# Mutating a nanobody against glutathione S-transferase

Target, glutathione S-transferase: MQLYYAPNTISVAVAIALEEAGIEYETVEIDFAAKEQTGAAYGQINPKNRVPALAVEGGILTETGALLEYIADLAPDAGLRPQDPVRLARMREVMFYLASTMHVNHAHKLRGARWAKERTSWKDMQKMVPQTMSASCEYLSQFGLRGPFVLGDEISLADCYLYVVCTWLEGDGVNVADFPKIQNFMTAMEQRGSVRAVHAKGML

Starting nanobody, numbered sequentially along the chain: QLQLVESGGGLVQAGGSMRLSCAASGTGTFLSRGWHRQAPGKQRELVAKISRSLIFYDDSVKGRFTISRDNTKNTVYLQMNSLKVEDTAVYYCAARESPEGAPIYWGQGTQVTVSS

The two are predicted to dock like this:
């Protein structure tokens, strides 16, 4: 299977989950500097012009949260999803918050053209990013992180997703040292072979 | 615009030591800083990298080379000890800035020659 990715993007969360699952995969790097993601060739792979995209036997799958769930389906013994319905819902609660709120707030740093035409509007949006990303860190510290990982002592798909989002925080103007639970979460993830592997491969 | 300037290369006898420096100009936050090398007729290969809190070394240099950084000078160093003839290469510093999908920025390279 092939993962279409770009360095330091949310697509690396899919790579972390693949490493945790022990699944062999190939990578295809999309060159954002050359705007390859908006080119005709990549548009035939993912018409949304984004990464990740995962090429599998049945075709192309997209959306980070969906790809994470698919990986857990392929490797149920990897322990990436709890069986308990409440814990499973909490894993997904965090993943949907990341997809719908925190990542979208982060995107206002460089992607203002998605919402406004004027450069002054883009700059105004950028000024809010430290505040909205800090508010997300406060929420995650108080309610989202139940232990060293999202669900407590055991890793899940939500941790793969959250780790990559957390790597954006310092560039977004958030001092991670102000959020000890997030700092501890990042340290715990960085001890894992999966996270070390994606860093060693230059994906992060 | 980000610019990377290497210094410290040259000729050294086998068993000797050398320190490379890579100063960066610009205003960006770096996600990673590192050193690569390219021997004649070979592909450029990773030597050492700092990525967030993690440090990585190629197996051929572990225990002999040390990467470090000085954030006040925006500079990354490669201390090379117990040098071997096979360490002879052009050494390139590399950096990746914090924006998603940012390219790797390369220095111009500095020659390191290890004589027997």
């Amino acid at each position: 299977m092939q993962l279409y990715y770009a360095p330091n993007t949310i697509s690396v969360a899919v790579a972390i989950a693949l490493e945790e699952a022990g699944i062999e995969y190939e990578t295809v790097e999309i060159d954002f500097a050359a705007k390859e993601q908006t080119g005709a060739a990549y548009g035939q792979i993912n018409p949304k012009n984004r990464v990740p995209a995962l090429a599998v036997e049945g075709g192309i799958l997209t959306e980070t949260g969906a790809l994470l769930e698919y990986i857990a389906d392929l490797a149920p013994d990897a322990g990436l999803r709890p069986q308990d319905p409440v814990r499973l819902a909490r894993m997904r609660e965090v993943m949907f918050y990341l997809a719908s709120t925190m990542h979208v707030n982060h995107a206002h740093k460089l992607r203002g053209a998605r919402w406004a035409k004027e450069r002054t509007s883009w700059k105004d949006m950028q000024k809010m990013v430290p505040q909205t990303m800090s508010a997300s860190c406060e929420y995650l510290s108080q309610f989202g992180l139940r232990g060293p990982f999202v669900l407590g002592d055991e890793i899940s798909l939500a941790d793969c997703y959250l780790y990559v989002v957390c790597t954006w925080l310092e560039g977004d103007g958030v001092n991670v040292a102000d959020f000890p639970k997030i700092q501890n979460f990042m340290t715990a993830m960085e001890q894992r072979g999966s996270v070390r592997a994606v860093h060693a491969k230059g994906m992060l | 615009q980000l610019q990377l300037v290497e210094s410290g290369g040259g000729l050294v006898q086998a068993g000797g030591s050398m320190r490379l420096s890579c100063a960066a100009s610009g205003t960006g936050t770096f996600l990673s800083r590192g050193w690569h090398r390219q021997a004649p007729g070979k592909q450029r290969e990773l030597v050492a990298k700092i990525s967030r809190s993690l440090i990585f070394y190629d197996d051929s240099v572990k225990g002999r080379f040390t990467i470090s950084r000085d954030n006040t000078k925006n500079t990354v160093y490669l201390q090379m000890n117990s040098l071997k003839v096979e360490d002879t290469a052009v050494y390139y510093c590399a950096a990746r800035e914090s924006p998603e999908g940012a390219p790797i920025y390369w220095g111009q390279g500095t020659q390191v020659t290890v004589s027997s």

Every structure and every effect on binding described here was predicted by computation rather than measured.

## 1. K49->N

The first mutant carried K49->N in the nanobody's CDR2, where lysine hydrogen-bonded to the backbone of target H199 and L204. The predicted effect was strongly negative, leaving the starting design as the current lead. The mutant could not be placed reliably on the target. Asparagine was probably too short to reach the backbone oxygens available to lysine.

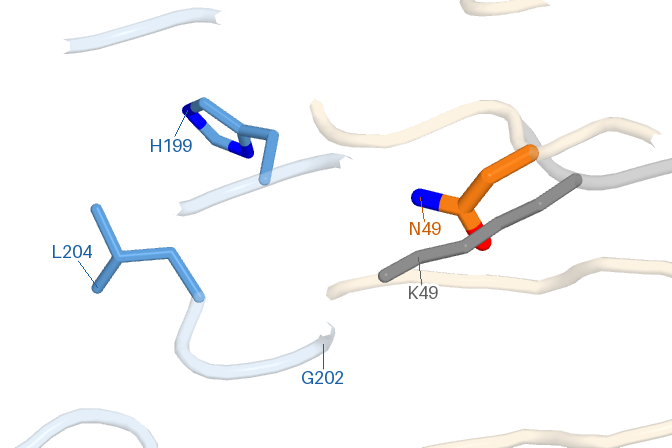
K49->N near target H199, G202 and L204, with the old side chain in gray, the new one in orange and target residues in blue. Only one of the repeated predictions is pictured each time, with dashes for its possible hydrogen bonds; a bond that most other predictions lack is treated as absent in the text.

## 2. E100->D

In CDR3, E100->D shortened a glutamate that lay against target N8, T9 and H106 and hydrogen-bonded to H106. This mutant was predicted to bind more weakly than the current lead and was dropped. Its position on the target was uncertain. Since aspartate keeps the negative charge, the missing reach was the likelier cause.

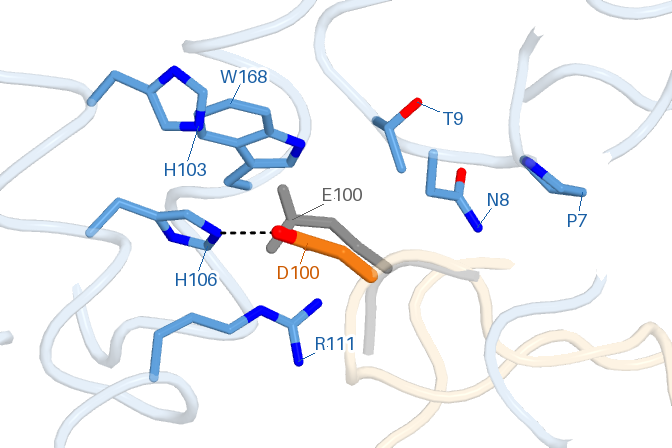
E100->D among target P7, N8, T9, H103, H106, R111 and W168.

## 3. F56->L

F56->L replaced a CDR2 phenylalanine that rested on target H199 and A200. The mutant was predicted to bind far more tightly and became the current lead.

L56 kept both contacts and added target R196. Elsewhere, hydrogen bonds appeared between binder R52 and target T187, the binder's I55 backbone and target R196, and binder R96 and the target's G202 backbone, while binder S51 lost its packing and hydrogen bond with target H199. Changes this widespread suggest that removing the rigid ring let the nanobody settle into a better fit.

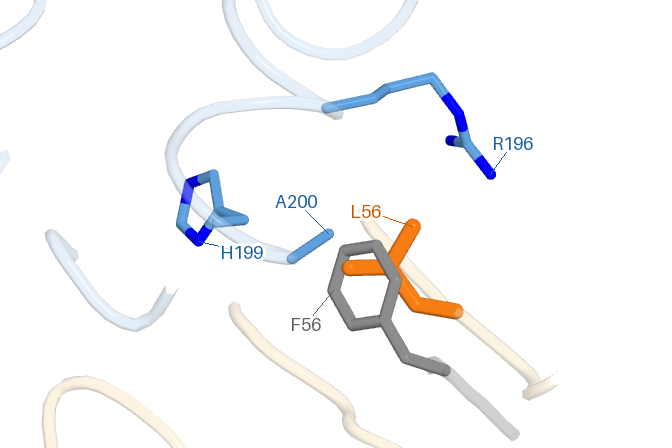
F56->L beside target R196, H199 and A200.

## 4. S53->T

S53->T added a methyl group to a CDR2 serine that hydrogen-bonded to target E190. The predicted effect was large and negative, so serine stayed. Threonine still made the hydrogen bond, and the contacts did not explain the result. One possibility is that this part of the loop had little tolerance for a larger side chain.

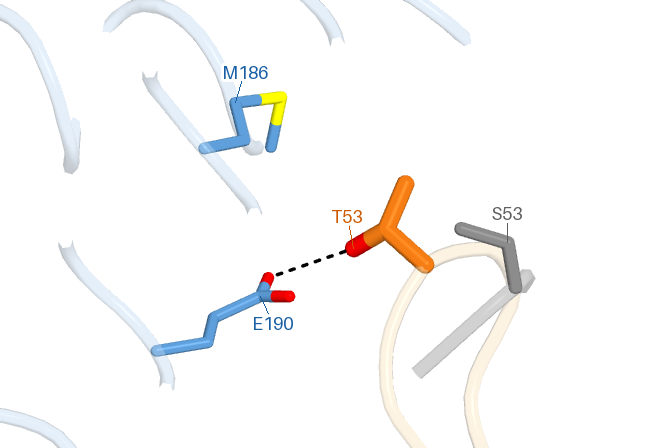
S53->T near target M186 and E190, with the previous binder superimposed on the new pose.

## 5. L54->K

Binder L54, in CDR2, lay against target E190, R196 and H199, and L54->K gave it a positive charge. Predicted binding was much weaker, and the current lead was kept. No dependable model of the complex emerged. Even charged residues offer nonpolar surface along their carbon chains, so leucine may have covered a patch where burying lysine's charge was costly.

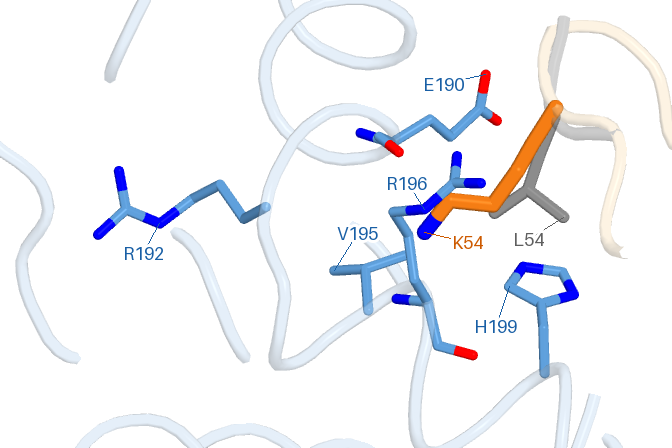
L54->K overlaid on the earlier design's pose, near target E190, R192, V195, R196 and H199.

## 6. S32->Y

S32->Y put an aromatic ring in CDR1, where serine only grazed target L204. The predicted effect was negative, and the mutation was set aside. Tyrosine made no more than the same glancing contact. Its bulk thus gained nothing visible and may have crowded neighboring binder residues, though the contacts gave no clear cause.

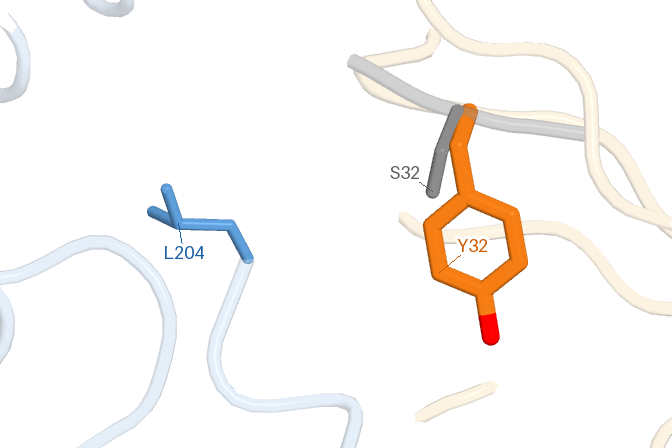
S32->Y next to target L204.

## 7. G101->N

G101->N added a side chain to a CDR3 glycine whose backbone hydrogen-bonded to that of target P7. The predicted effect was roughly neutral, and glycine was retained. Asparagine preserved the backbone bond and leaned on target F32, but binder E100 lost its contact with target N8. The gain and loss may have offset each other.

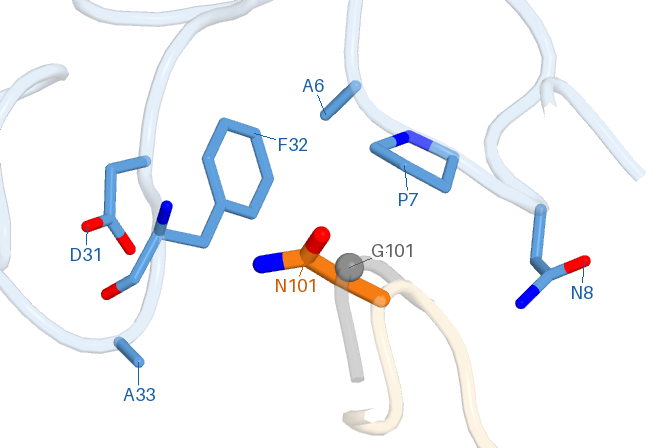
G101->N with target A6, P7, N8, D31, F32 and A33.

## 8. L31->V

In CDR1, L31->V trimmed a leucine that sat against target N8. The mutant was predicted to bind about as tightly as the current lead, which stayed in place. Valine only brushed N8, suggesting that close packing between these two residues contributed little.

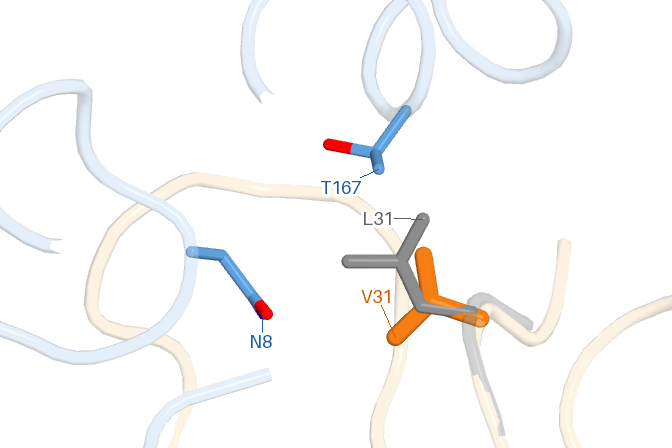
L31->V near target N8 and T167.

## 9. T29->V

T29->V exchanged a hydroxyl for a methyl group on a CDR1 residue touching target E170 and G171. The predicted effect was positive, and the current lead became F56->L/T29->V.

Valine touched the same two residues, so no new contact accounted for the gain. The side chains have nearly the same shape, but threonine's hydroxyl had made no hydrogen bond to the target. Valine probably filled the space without the cost of drawing a polar group out of water.

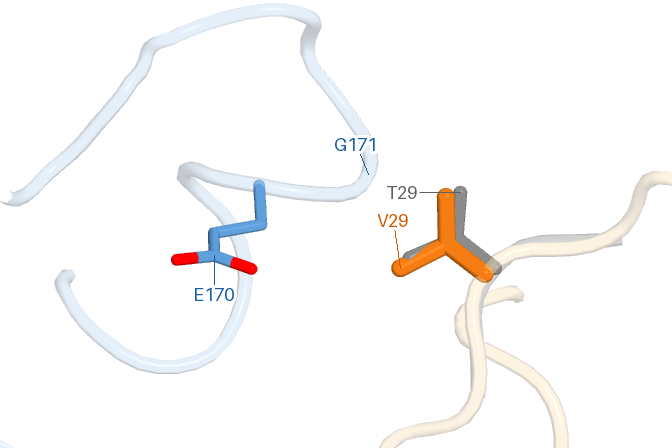
T29->V beside target E170 and G171.

## 10. A102->G

A102->G removed the methyl group from a CDR3 alanine that had no persistent contact with the target. The mutant was predicted to bind more weakly and was not kept. Glycine also lacked a stable contact, although binder S98 gained a hydrogen bond to target K109. The contacts did not explain the loss, but glycine may have made the loop more flexible and costlier to order on binding.

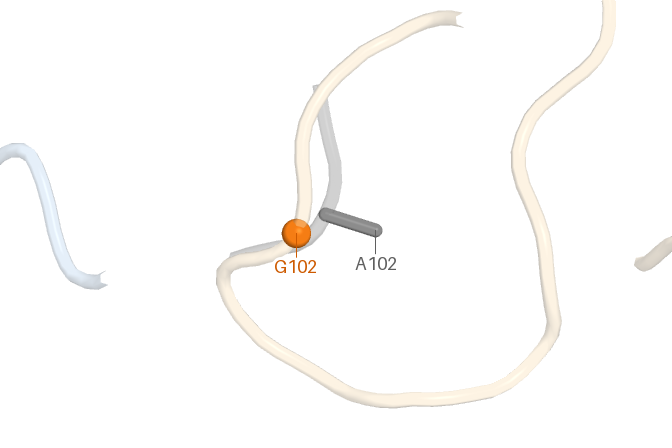
A102->G, with no target residue near enough to be shown.

## 11. S98->K

Binder S98, in CDR3, lightly touched target K109 and G171 before S98->K lengthened it and added a charge. The predicted effect was strongly negative, and the current lead stood. Lysine settled against target G171, while binder V29 lost that contact and binder R52 gained a hydrogen bond to the target's Q183 backbone. The long side chain may have displaced V29, and repulsion from target K109 could have added to the cost.

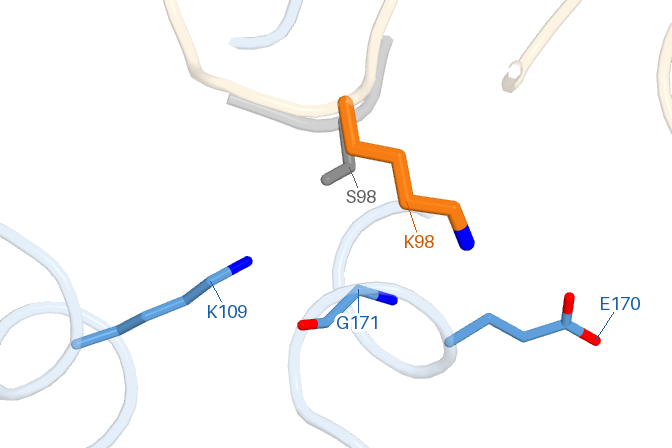
S98->K near target K109, E170 and G171.

## 12. R52->S

R52->S replaced a CDR2 arginine that lay along target M186 and E190, hydrogen-bonded to T187 and formed a salt bridge with E190. This mutant was predicted to bind far more weakly and was discarded. Its bound arrangement could not be modelled with confidence. Short, neutral serine presumably supplied neither the packing nor the charge pairing that arginine offered this helix.

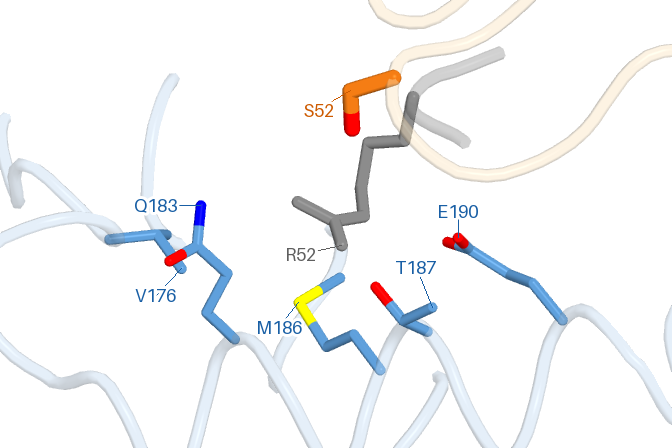
R52->S overlaid on the earlier design's pose, with target V176, Q183, M186, T187 and E190.

## 13. S53->N

S53->N put an amide in place of the CDR2 hydroxyl that hydrogen-bonded to target E190. The predicted effect was negative, so serine remained. Asparagine lost the bond and only skimmed target T187 and E190. Packing was also lost between binder V29 and target E170, and between binder R52 and target E190. Together with S53->T, this suggested that the position needed a very small hydrogen-bonding side chain.

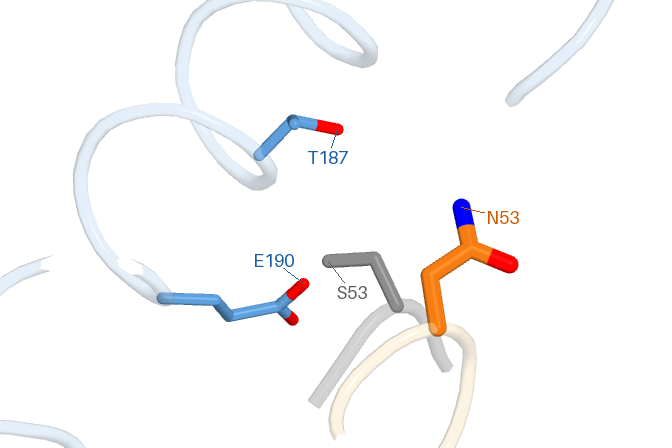
S53->N beside target T187 and E190.

## 14. V29->L

V29->L enlarged the CDR1 valine resting on target E170 and G171. Weaker binding was predicted, and valine was kept. Leucine held on to E170 but lost G171. Threonine and valine, which both branch close to the backbone, had touched both residues, so compact shape seemed to matter here alongside nonpolar character.

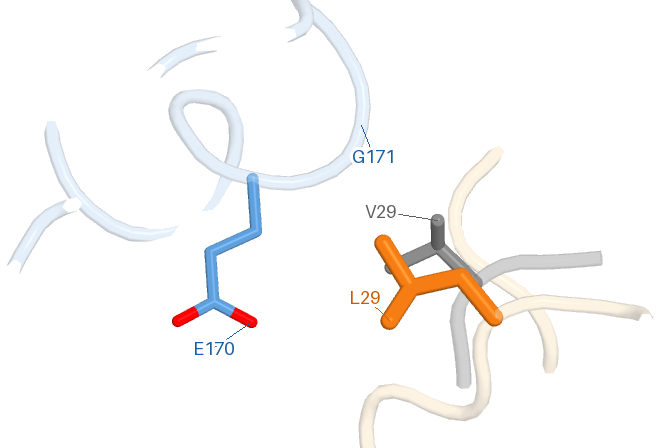
V29->L next to target E170 and G171.

## 15. P99->S

P99->S replaced a CDR3 proline in faint contact with target N8 and L110. The mutant was predicted to bind more tightly, making F56->L/T29->V/P99->S the current lead.

The S99 backbone hydrogen-bonded to target N8. Binder L31 moved from N8 onto target T167 and L204, binder E100 also lost its packing against N8, and binder R52 gained a hydrogen bond to the target's Q183 backbone. Proline restricts the backbone and lacks an amide hydrogen, so removing it probably let the loop adopt a better hydrogen-bonding geometry.

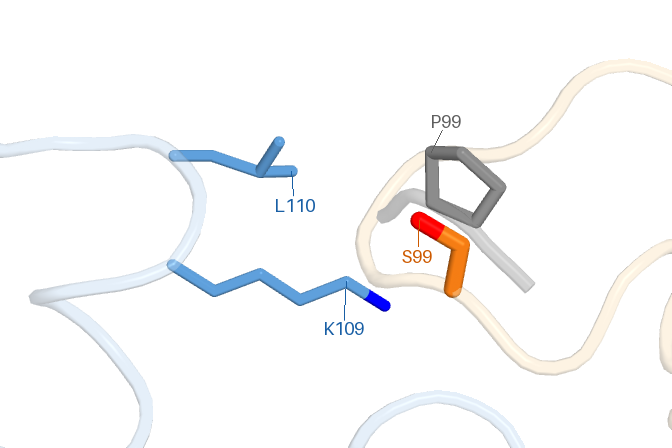
P99->S near target K109 and L110.

## 16. S98->R

In the current lead, S98 of CDR3 now hydrogen-bonded to the backbone of target T167 and G171, and S98->R replaced it with arginine. The predicted effect was negative, and the mutation was not adopted.

Arginine lost those bonds and made only marginal contact with target N8, T167 and H199. Binder E100 gained a salt bridge to target R111, but binder V29, L31 and L54 lost packing against target E170, T167 and V195, respectively. As with lysine, a long, positively charged side chain seemed to disturb the surrounding fit.

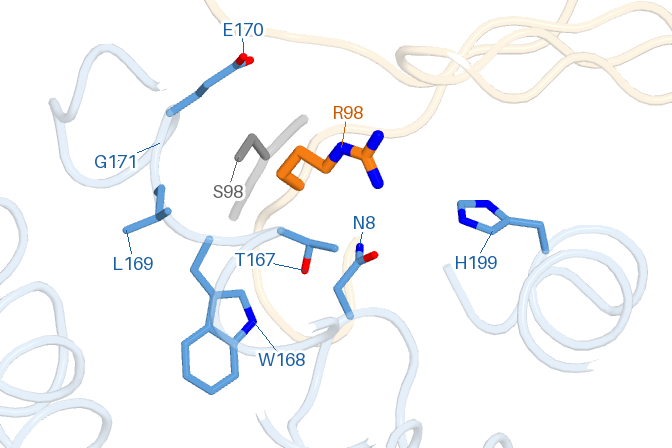
S98->R among target N8, T167, W168, L169, E170, G171 and H199.

## The best design

The best design combined T29->V/F56->L/P99->S. It was predicted to bind far more tightly than the starting nanobody, and its interface was modelled with confidence.

Final sequence: QLQLVESGGGLVQAGGSMRLSCAASGTGVFLSRGWHRQAPGKQRELVAKISRSLILYDDSVKGRFTISRDNTKNTVYLQMNSLKVEDTAVYYCAARESSEGAPIYWGQGTQVTVSS

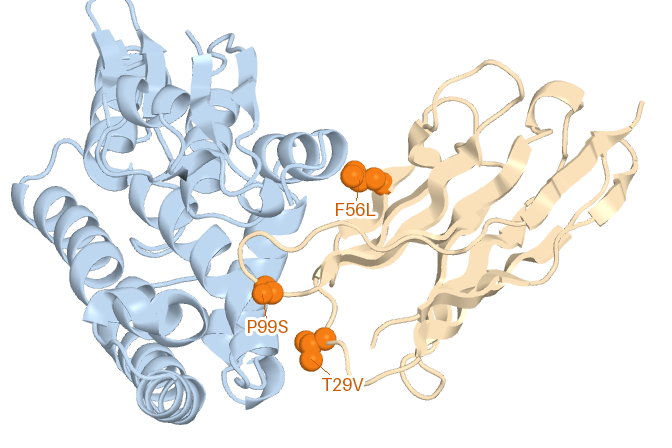
The whole final complex, with the target in pale blue, the binder in pale orange and the side chains changed by T29->V/F56->L/P99->S as orange spheres.

## What this target wants from a binder

The predictions favored an interface anchored by CDR2. Binder K49 supplied a long donor for the backbone of target H199 and L204, while binder R52 and S53 met target E190 with a positive charge and a small hydroxyl. Leucines at binder positions 54 and 56 covered the target helix around R196 and H199.

In CDR1, the models preferred compact, nonpolar valine at position 29, against target E170 and G171. In CDR3, they favored serine at 98 for bonding to the target backbone, serine over proline at 99, and glutamate at 100 to reach target H106. Binder positions 31 and 101 tolerated the mutations tried.

The predictions argued against shortening binder K49, R52 or E100, enlarging S32, S53 or V29, placing a long positive side chain at 54 or 98, or putting glycine at 102. Overall, they favored side chains closely matched in size to their sites, with even one carbon more or less able to weaken predicted binding.